# Shaping an antibody interface against an Actinomadura DUF3024 protein

The starting design is an antibody Fv whose loops lie across helices, strands and loops of its target, a DUF3024 domain-containing protein from Actinomadura.

Target: MGQTSLIRYRVRRAVQHRYLEWRALRNRDIVMAHLDALVPPLERRGWRCVKTYEPDVVPVRVPLLRIYGADIAMTLCVLAVPYGLWSYYEAARGRDAWFCPCGDAEWAAETVDEFLRERSSTR

Starting design: VH: EVQLVQSGAEVKKPGASVKVSCKASGYSSTGSFMHWVRQAPGQGLEWIGGIIFGNGITIYRRKFQGRVTMTADTSTSTVYMELSSLRSEDTAVYYCARQRRTSLAYWGQGTLVTVSS VL: DVQVTQSPSSLSASVGDRVTITCRSSQSDYYSSPYYRLSWYLHKPGKAPQLLIYEGSRRASGVPDRFSGSGSGTDFTLTISSLQPEDFATYYCMQFNFYSPTFGQGTKVEIK

Co-folded model of the target and the binder:
């Protein structure tokens, strides 16, 4: 892959990601509802949740749900996906990763719980 | 442990329809993306489509659009796949599978559908 | 859009051999590395497919240590370190693009 092709790929990916963030900001009610729904089942499983939905400074960012355990943390956001659907994404600095579908908060919380325990378990 | 139990084998004539069921048990979560995958004789695994229990949204592979209907009954934890206008090339074993993150972690036992004259 | 290509289509090996199956994704994703959306399955005639490896390299519960997954970018490998008689099966890789799984064409492993 030539240098021009790599640059074009990077620009295309960045534009697509910014578009998804813009869609999330235009649909804040839906996005926040999906994050809110995740909190009770996560707390029942022993995770502490912190909502960062209304940023105090500019630029405005997508709503975030920060999830904490004793020795691990994870941050989720909600972005649009094809077919008119929404999904939880891991909002890691420098990359975003699709994690699991929205729509069933209990199942999503179980998925988060398993993921976090797999990475922080005392073996 | 999640168990997926499918309905029994079916023999159908061309032009008919078949409806296969997949009941989830052993795990109480109703929220999953349930998929249908088939394997025709001598062929690989082929995704047909899926359904989300939480909102009933379906996604079908384009090849099957117009012939397949997927439904869910959350009260019984059962999903159904109906395939219409059957052809001989639809002869296959049909599997349901439950998605977990980015994998199909749980599979039904399969349902053989035979389409013959 | 996403194409997933397995190699080889079939192979014959003896018990105890090291077997390597490769899987290549045609597309870098828009959202995440294909590696974390890639999984491997074992399928025997008359049985349901069985998840072996998920998220590129994580072994599913109950799967023997001889199975391992690795890879980077768009190239992924399933390795069976010492082939056993029960490993005679067809192996598939699969990559999710959101809700749309795409299977490789399969690799049939035959025991000599």
């Amino acid at each position: 892959m030539g240098q021009t092709s790599l640059i074009r790929y990077r620009v295309r990916r960045a534009v697509q990601h910014r578009y998804l963030e813009w869609r999330a900001l235009r649909n804040r009610d839906i996005v926040m509802a999906h994050l809110d729904a995740l909190v009770p089942p996560l707390e029942r499983r022993g995770w502490r949740c912190v909502k960062t939905y209304e940023p105090d400074v500019v630029p405005v960012r997508v709503p975030l749900l920060r999830i904490y355990g004793a020795d691990i943390a994870m941050t989720l956001c909600v972005l649009a996906v094809p077919y008119g659907l929404w999904s939880y994404y891991e909002a890691a600095r420098g990359r975003d990763a699709w994690f699991c579908p929205c729509g069933d908060a209990e199942w999503a919380a179980e998925t988060v719980d398993e993921f976090l325990r797999e990475r922080s378990s005392t073996r | 442990e999640v168990q997926l139990v499918q309905s029994g084998a079916e023999v159908k004539k061309p032009g008919a329809s078949v409806k296969v069921s997949c009941k989830a048990s052993g795990y109480s979560s109703t929220g999953s993306f349930m998929h249908w995958v088939r394997q025709a004789p001598g062929q690989g695994l082929e995704w047909i489509g899926g359904i989300i229990f939480g909102n009933g949204i379906t996604i079908y592979r384009r090849k099957f659009q117009g012939r397949v209907t997927m439904t869910a009954d959350t009260s019984t934890s059962t999903v159904y796949m109906e395939l219409s206008s059957l052809r001989s090339e639809d002869t296959a074993v049909y599997y349901c599978a439950r998605q977990r993150r980015t994998s199909l972690a749980y599979w039904g036992q399969g349902t053989l559908v035979t389409v013959s004259s | 859009d996403v194409q997933v290509t397995q190699s080889p289509s079939s192979l014959s090996a003896s018990v105890g051999d090291r077997v390597t199956i490769t899987c290549r994704s045609s597309q870098s994703d828009y959202y995440s590395s294909p590696y974390y959306r890639l999984s491997w399955y074992l399928h025997k005639p008359g049985k349901a497919p069985q998840l072996l490896i998920y998220e590129g390299s994580r072994r599913a519960s109950g799967v023997p240590d001889r199975f391992s997954g690795s890879g980077s970018g768009t190239d992924f490998t399933l390795t069976i370190s010492s082939l056993q008689p029960e490993d005679f099966a067809t192996y598939y890789c699969m990559q999710f693009n959101f809700y749309s799984p795409t299977f490789g064409q399969g690799t049939k492993v035959e025991i000599k």

Numbering is sequential along each chain. Antibody residues carry the label VH or VL, and unlabelled residues belong to the target. All structures and outcomes here are computed: a model's assessment of the interface, rather than an experiment, ranks each mutant.

VH Arg100 and VH Arg101 form salt bridges with Glu114 and Glu118 on an acidic helix, while the backbone of VH Gly31 hydrogen-bonds to Asp104 in the preceding loop. VL Phe98 and VL Tyr99 cover a hydrophobic patch that includes Val81, Pro82, Leu85 and Trp98. Each mutant is built on and compared with the best design so far, called the reference.

## The rim and the Asp104 loop

The first mutant combines VH S29G, VL S32T and VL Y54S. Originally, VH Ser29 grazes Glu110, VL Ser32 rests on Ala97, and VL Tyr54 hydrogen-bonds to Glu118. Predicted affinity is about unchanged, and the reference stays. None of the replacements holds a steady contact, but new interactions elsewhere, including a hydrogen bond from VH Thr30 to Asp104, may compensate.

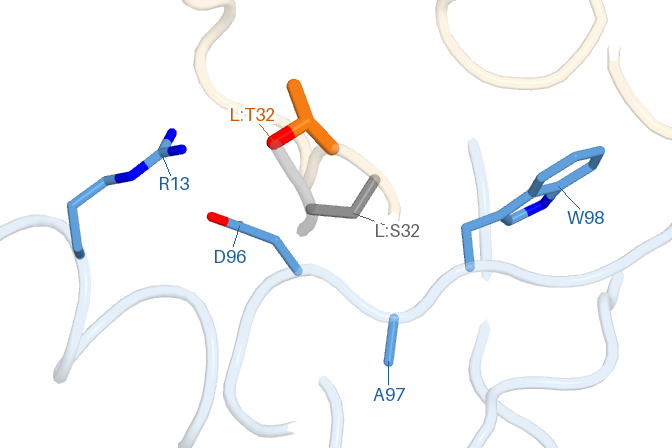
VL S32T near Arg13, Asp96, Ala97 and Trp98, with the old side chain gray, the new one orange and target residues blue. Each close-up shows one of several predicted models, with close polar atoms joined by dashes; the description keeps to bonds found in a majority of the models.

VH G54H adds a side chain to a CDR-H2 glycine that has no stable contact. The mutation is predicted to be tolerated but is not kept. The histidine lies against Asp104, a contact perhaps offset by VL Tyr99 losing its hold on Trp86 and Pro101.

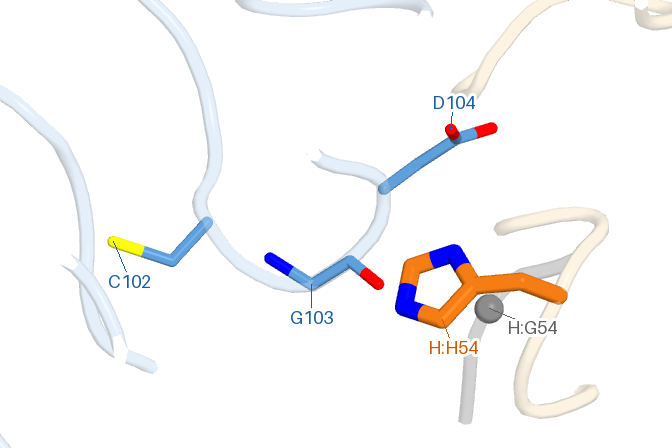
VH G54H beside Cys102, Gly103 and Asp104.

VH G31H makes the same substitution in CDR-H1, where the glycine meets Asp104 through its backbone. This mutant ranks better and becomes the reference. The histidine hydrogen-bonds to Asp104 and packs against it, Glu106 and Trp107. Its ring probably helps by combining a polar partner for the carboxylate with a packing surface that glycine lacks.

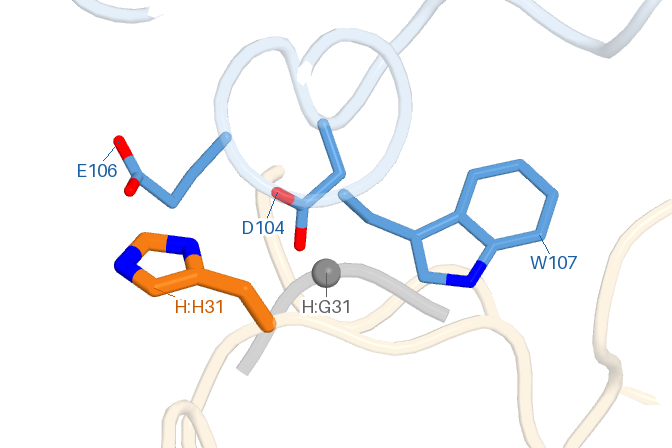
VH G31H with Asp104, Glu106 and Trp107.

VL Y31L replaces a CDR-L1 tyrosine that only brushes Arg95. The ranking hardly moves, so the tyrosine stays. Leucine makes glancing contacts with Arg13, Arg95 and Asp96, suggesting that neither side chain contributes much in this pose.

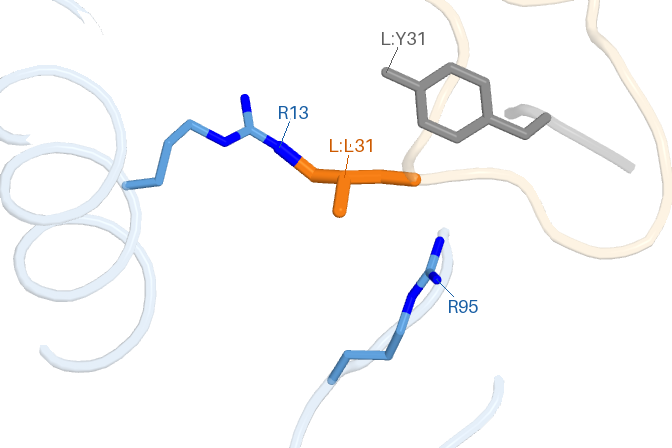
VL Y31L near Arg13 and Arg95, with the old binder superposed on the new pose.

VH N55S shortens a CDR-H2 residue that sits against Gly103. Predicted affinity rises, and the mutation is carried forward. Serine keeps the packing and adds hydrogen bonding to Gly103, including a link between the two backbones. The smaller side chain may let the loops settle together more closely.

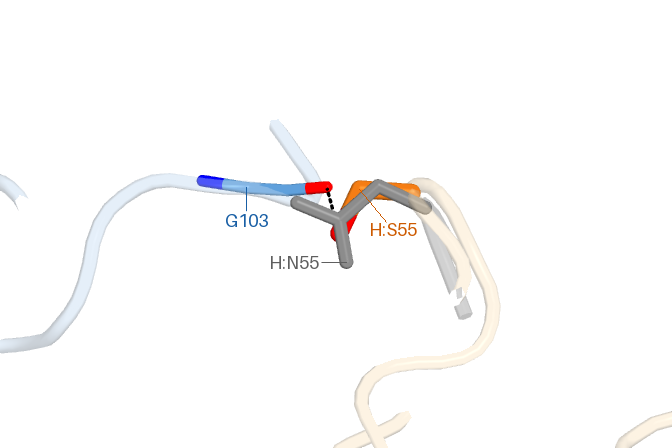
VH N55S beside Gly103.

The next mutant joins VH H31S with VL Y30P and VL S32L. In the reference, VH His31 engages Asp104 and Glu106, VL Tyr30 has no steady partner, and VL Ser32 skims Arg13. The result is a predicted loss, and the set is dropped. VH Ser31 retains only the Glu106 contact, VL Pro30 meets Arg13, and VL Leu32 finds no lasting partner. Losing the Asp104 bond is a plausible cause, although the three effects cannot be separated.

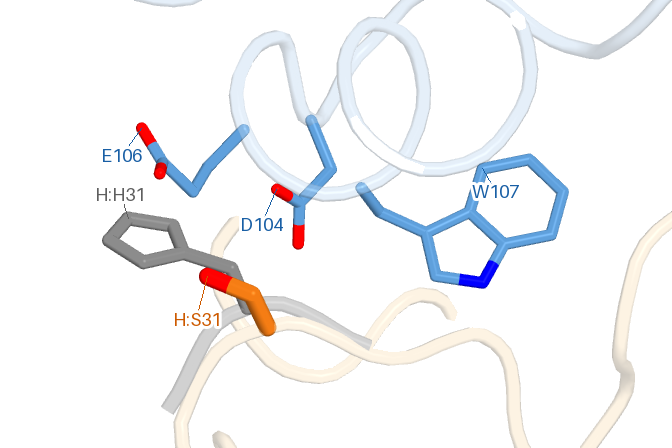
VH H31S with Asp104, Glu106 and Trp107.

## The acidic helix and the hydrophobic patch

VH Y27R puts a positive charge at a CDR-H1 position with no steady target contact. Predicted affinity stays about level, and the reference is unchanged. Arginine also finds no partner, so an acidic target does not appear to reward added charge by itself.

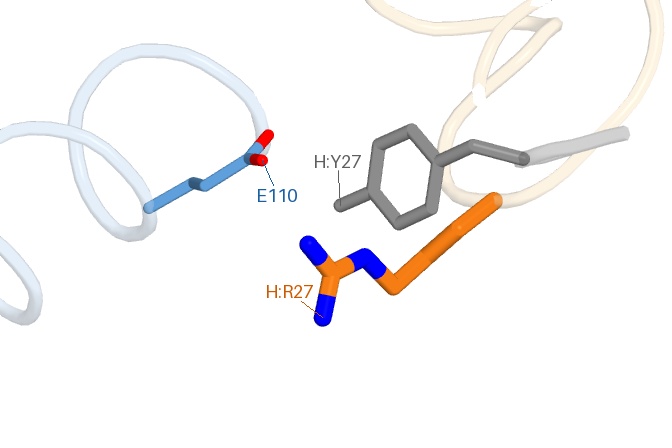
VH Y27R shown with Glu110.

VH Y27R then returns alongside VH Q99Y and VL F98V. VH Gln99 packs against Trp107 and bonds to it through its own backbone, while VL Phe98 covers Val81, Pro82 and Trp98. This mutant ranks far worse and is discarded. The pose shifts: VH Tyr99 reaches Trp98 and the Phe99 backbone, VL Val98 loses Pro82, and backbone bonds to Gly103 and Asp104 disappear. Since VH Y27R alone is neutral, the likely cause is the added bulk in CDR-H3, the lost ring in CDR-L3, or both.

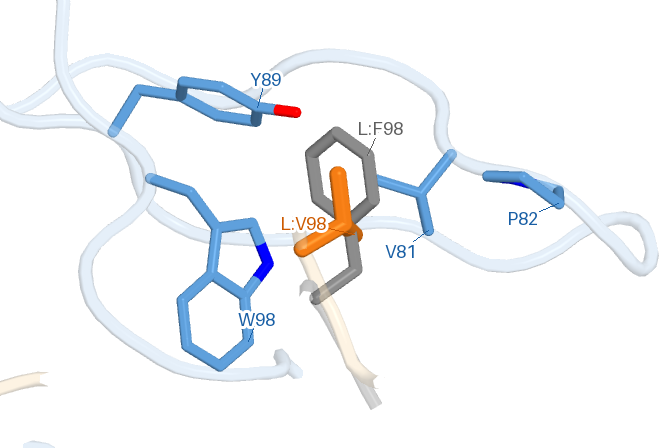
VL F98V among Val81, Pro82, Tyr89 and Trp98.

Another combination is VL Y30P, VL R37F and VL Y99A. VL Tyr30 has no stable contact, but VL Arg37 lies against Trp98 and VL Tyr99 against Val81 and Leu85. Predicted affinity falls sharply, and none of the mutations is kept. The antibody can no longer be placed reliably, so there are no new contacts to interpret. Stripping an aromatic ring from the hydrophobic patch is one possible explanation.

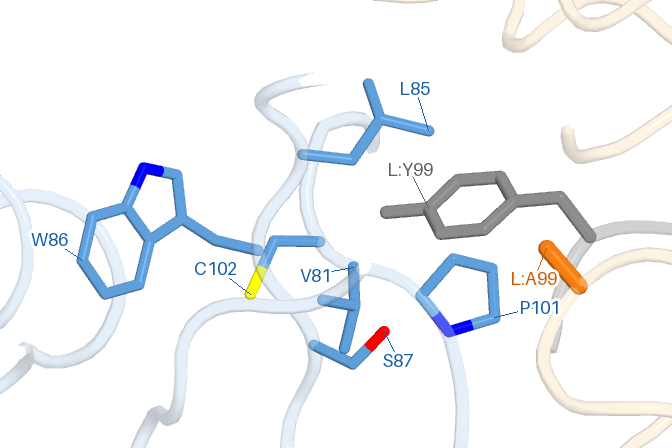
VL Y99A with Val81, Leu85, Trp86, Ser87, Pro101 and Cys102.

VH Y27H exchanges the unengaged CDR-H1 tyrosine for a smaller ring. It is predicted to be tolerated, leaving the reference as it is. Like tyrosine and arginine, histidine makes no steady contact here, which suggests that the position lies outside the working interface.

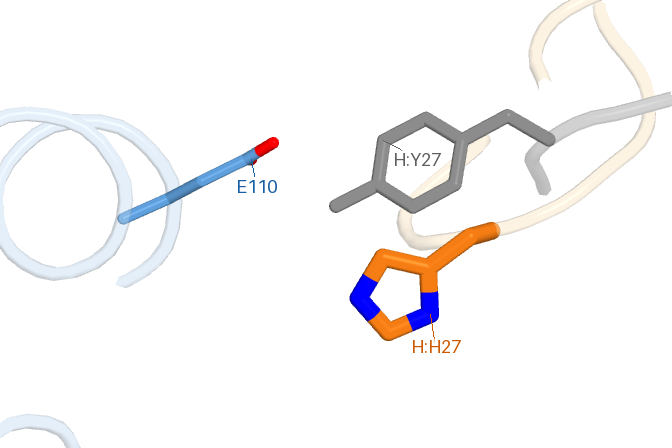
VH Y27H shown with Glu110.

VH R101N replaces the CDR-H3 arginine that leans on Phe115 and pairs with Glu118. The mutation is predicted to be severely damaging and is rejected. Asparagine touches only Thr111, and CDR-H2 loses backbone bonds to Gly103 and Asp104. Arginine's reach and charge probably anchor the antibody on the helix and so help position its other loops.

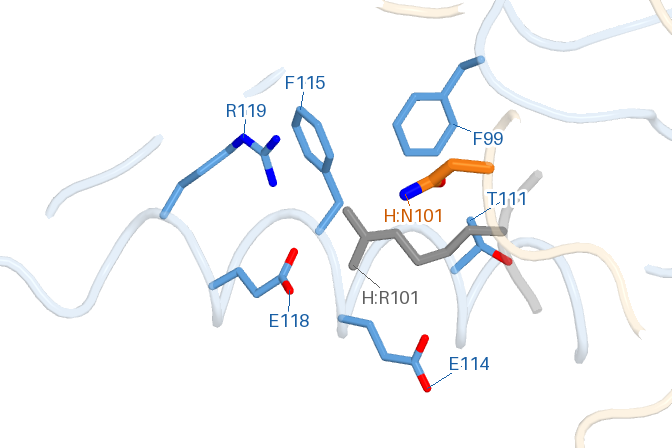
VH R101N with Thr111, Glu114, Phe115, Glu118 and nearby target residues.

## Around Trp98 and Asp104

VH F53I, VL D29T and VL F98Y come together. Beforehand, VH Phe53 grazes Asp104, VL Asp29 forms a salt bridge with Arg12, and VL Phe98 sits on the hydrophobic patch. Predicted affinity increases, and all three enter the reference. VH Ile53 still only grazes Asp104, and VL Thr29 gives up the salt bridge. VL Tyr98 preserves the ring's packing and adds a hydrogen bond to Arg95, while VL Tyr31 now engages Trp98 and Phe99. The added hydroxyl is an attractive explanation, but no mutant isolates it.

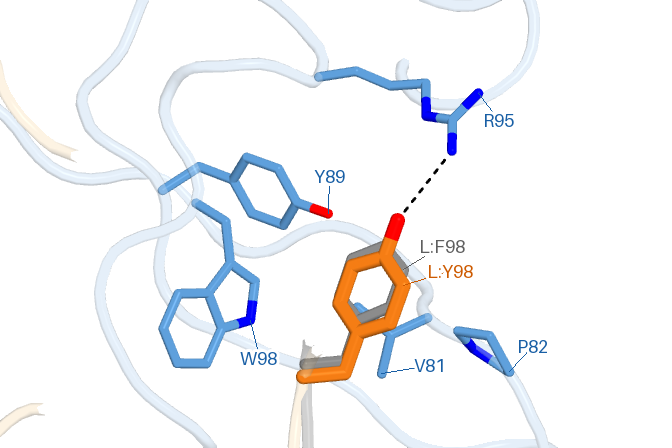
VL F98Y among Val81, Pro82, Tyr89, Arg95 and Trp98.

VH S32V places a branched, nonpolar side chain on a residue whose backbone bonds to Asp104. It ranks worse, so serine stays. Valine lacks that bond and merely brushes Trp107. A hydrogen bond from VH Ser55 to Gly103 and the salt bridge from VH Arg98 to Glu110 also vanish, suggesting that valine disturbs the fit of neighbouring loops.

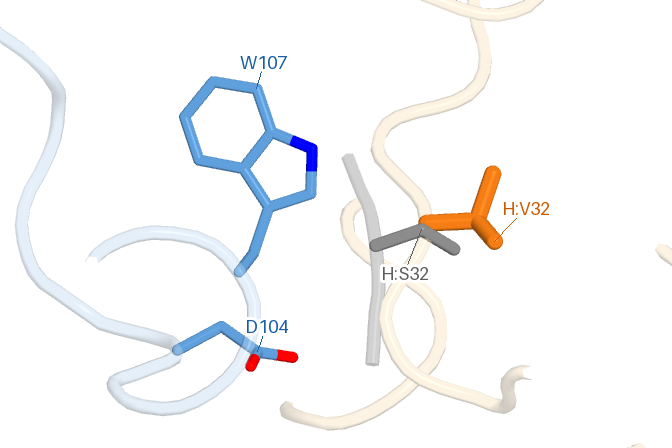
VH S32V with Asp104 and Trp107.

VH H31R substitutes a long, positive side chain for the histidine that bonds to Asp104 and packs against it and Glu106. Predicted affinity decreases, and histidine is retained. Arginine touches Glu106 but forms no salt bridge with either acid. Geometry seems to matter more than charge here, consistent with serine also missing Asp104.

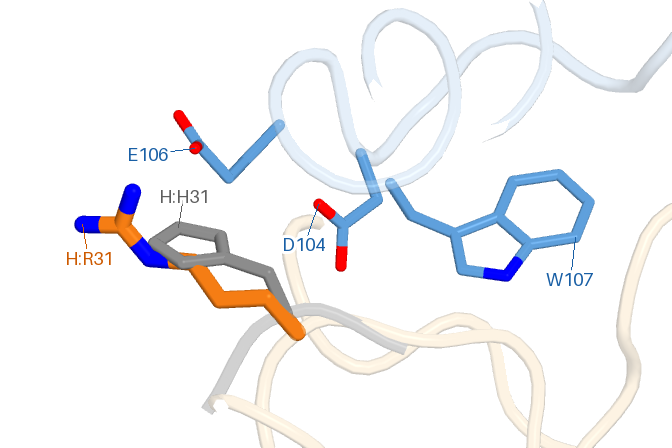
VH H31R with Asp104, Glu106 and Trp107.

## The interface as a whole

The best design carries VH G31H, VH F53I, VH N55S, VL D29T and VL F98Y. It ranks far better than the start, and its interface is predicted with confidence.

Final design: VH: EVQLVQSGAEVKKPGASVKVSCKASGYSSTHSFMHWVRQAPGQGLEWIGGIIIGSGITIYRRKFQGRVTMTADTSTSTVYMELSSLRSEDTAVYYCARQRRTSLAYWGQGTLVTVSS VL: DVQVTQSPSSLSASVGDRVTITCRSSQSTYYSSPYYRLSWYLHKPGKAPQLLIYEGSRRASGVPDRFSGSGSGTDFTLTISSLQPEDFATYYCMQFNYYSPTFGQGTKVEIK

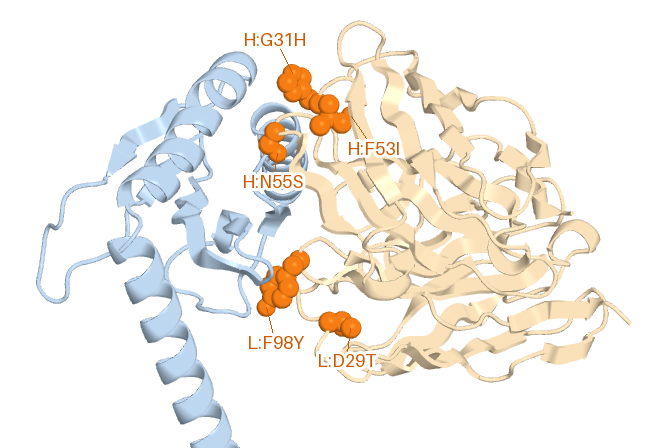
The final complex, with the target pale blue, the antibody pale orange and side chains that differ from the start as orange spheres.

The predictions favor a binder that matches three surfaces. At the Gly103–Asp104 loop, they prefer histidine at VH 31 and small, polar serines at VH 32 and VH 55. Along the acidic helix, they favor long, positive side chains: VH Arg98, VH Arg100 and VH Arg101 pair with Glu110, Glu114 and Glu118, although only VH Arg101 is tested by mutation. On the hydrophobic patch, they favor aromatic rings at VL 98 and VL 99, on the evidence of combined mutations.

The changes to avoid are a short, neutral residue at VH 101, valine at VH 32 and arginine at VH 31. Less certainly, the predictions also argue against enlarging VH Gln99 or shrinking either of those two VL rings.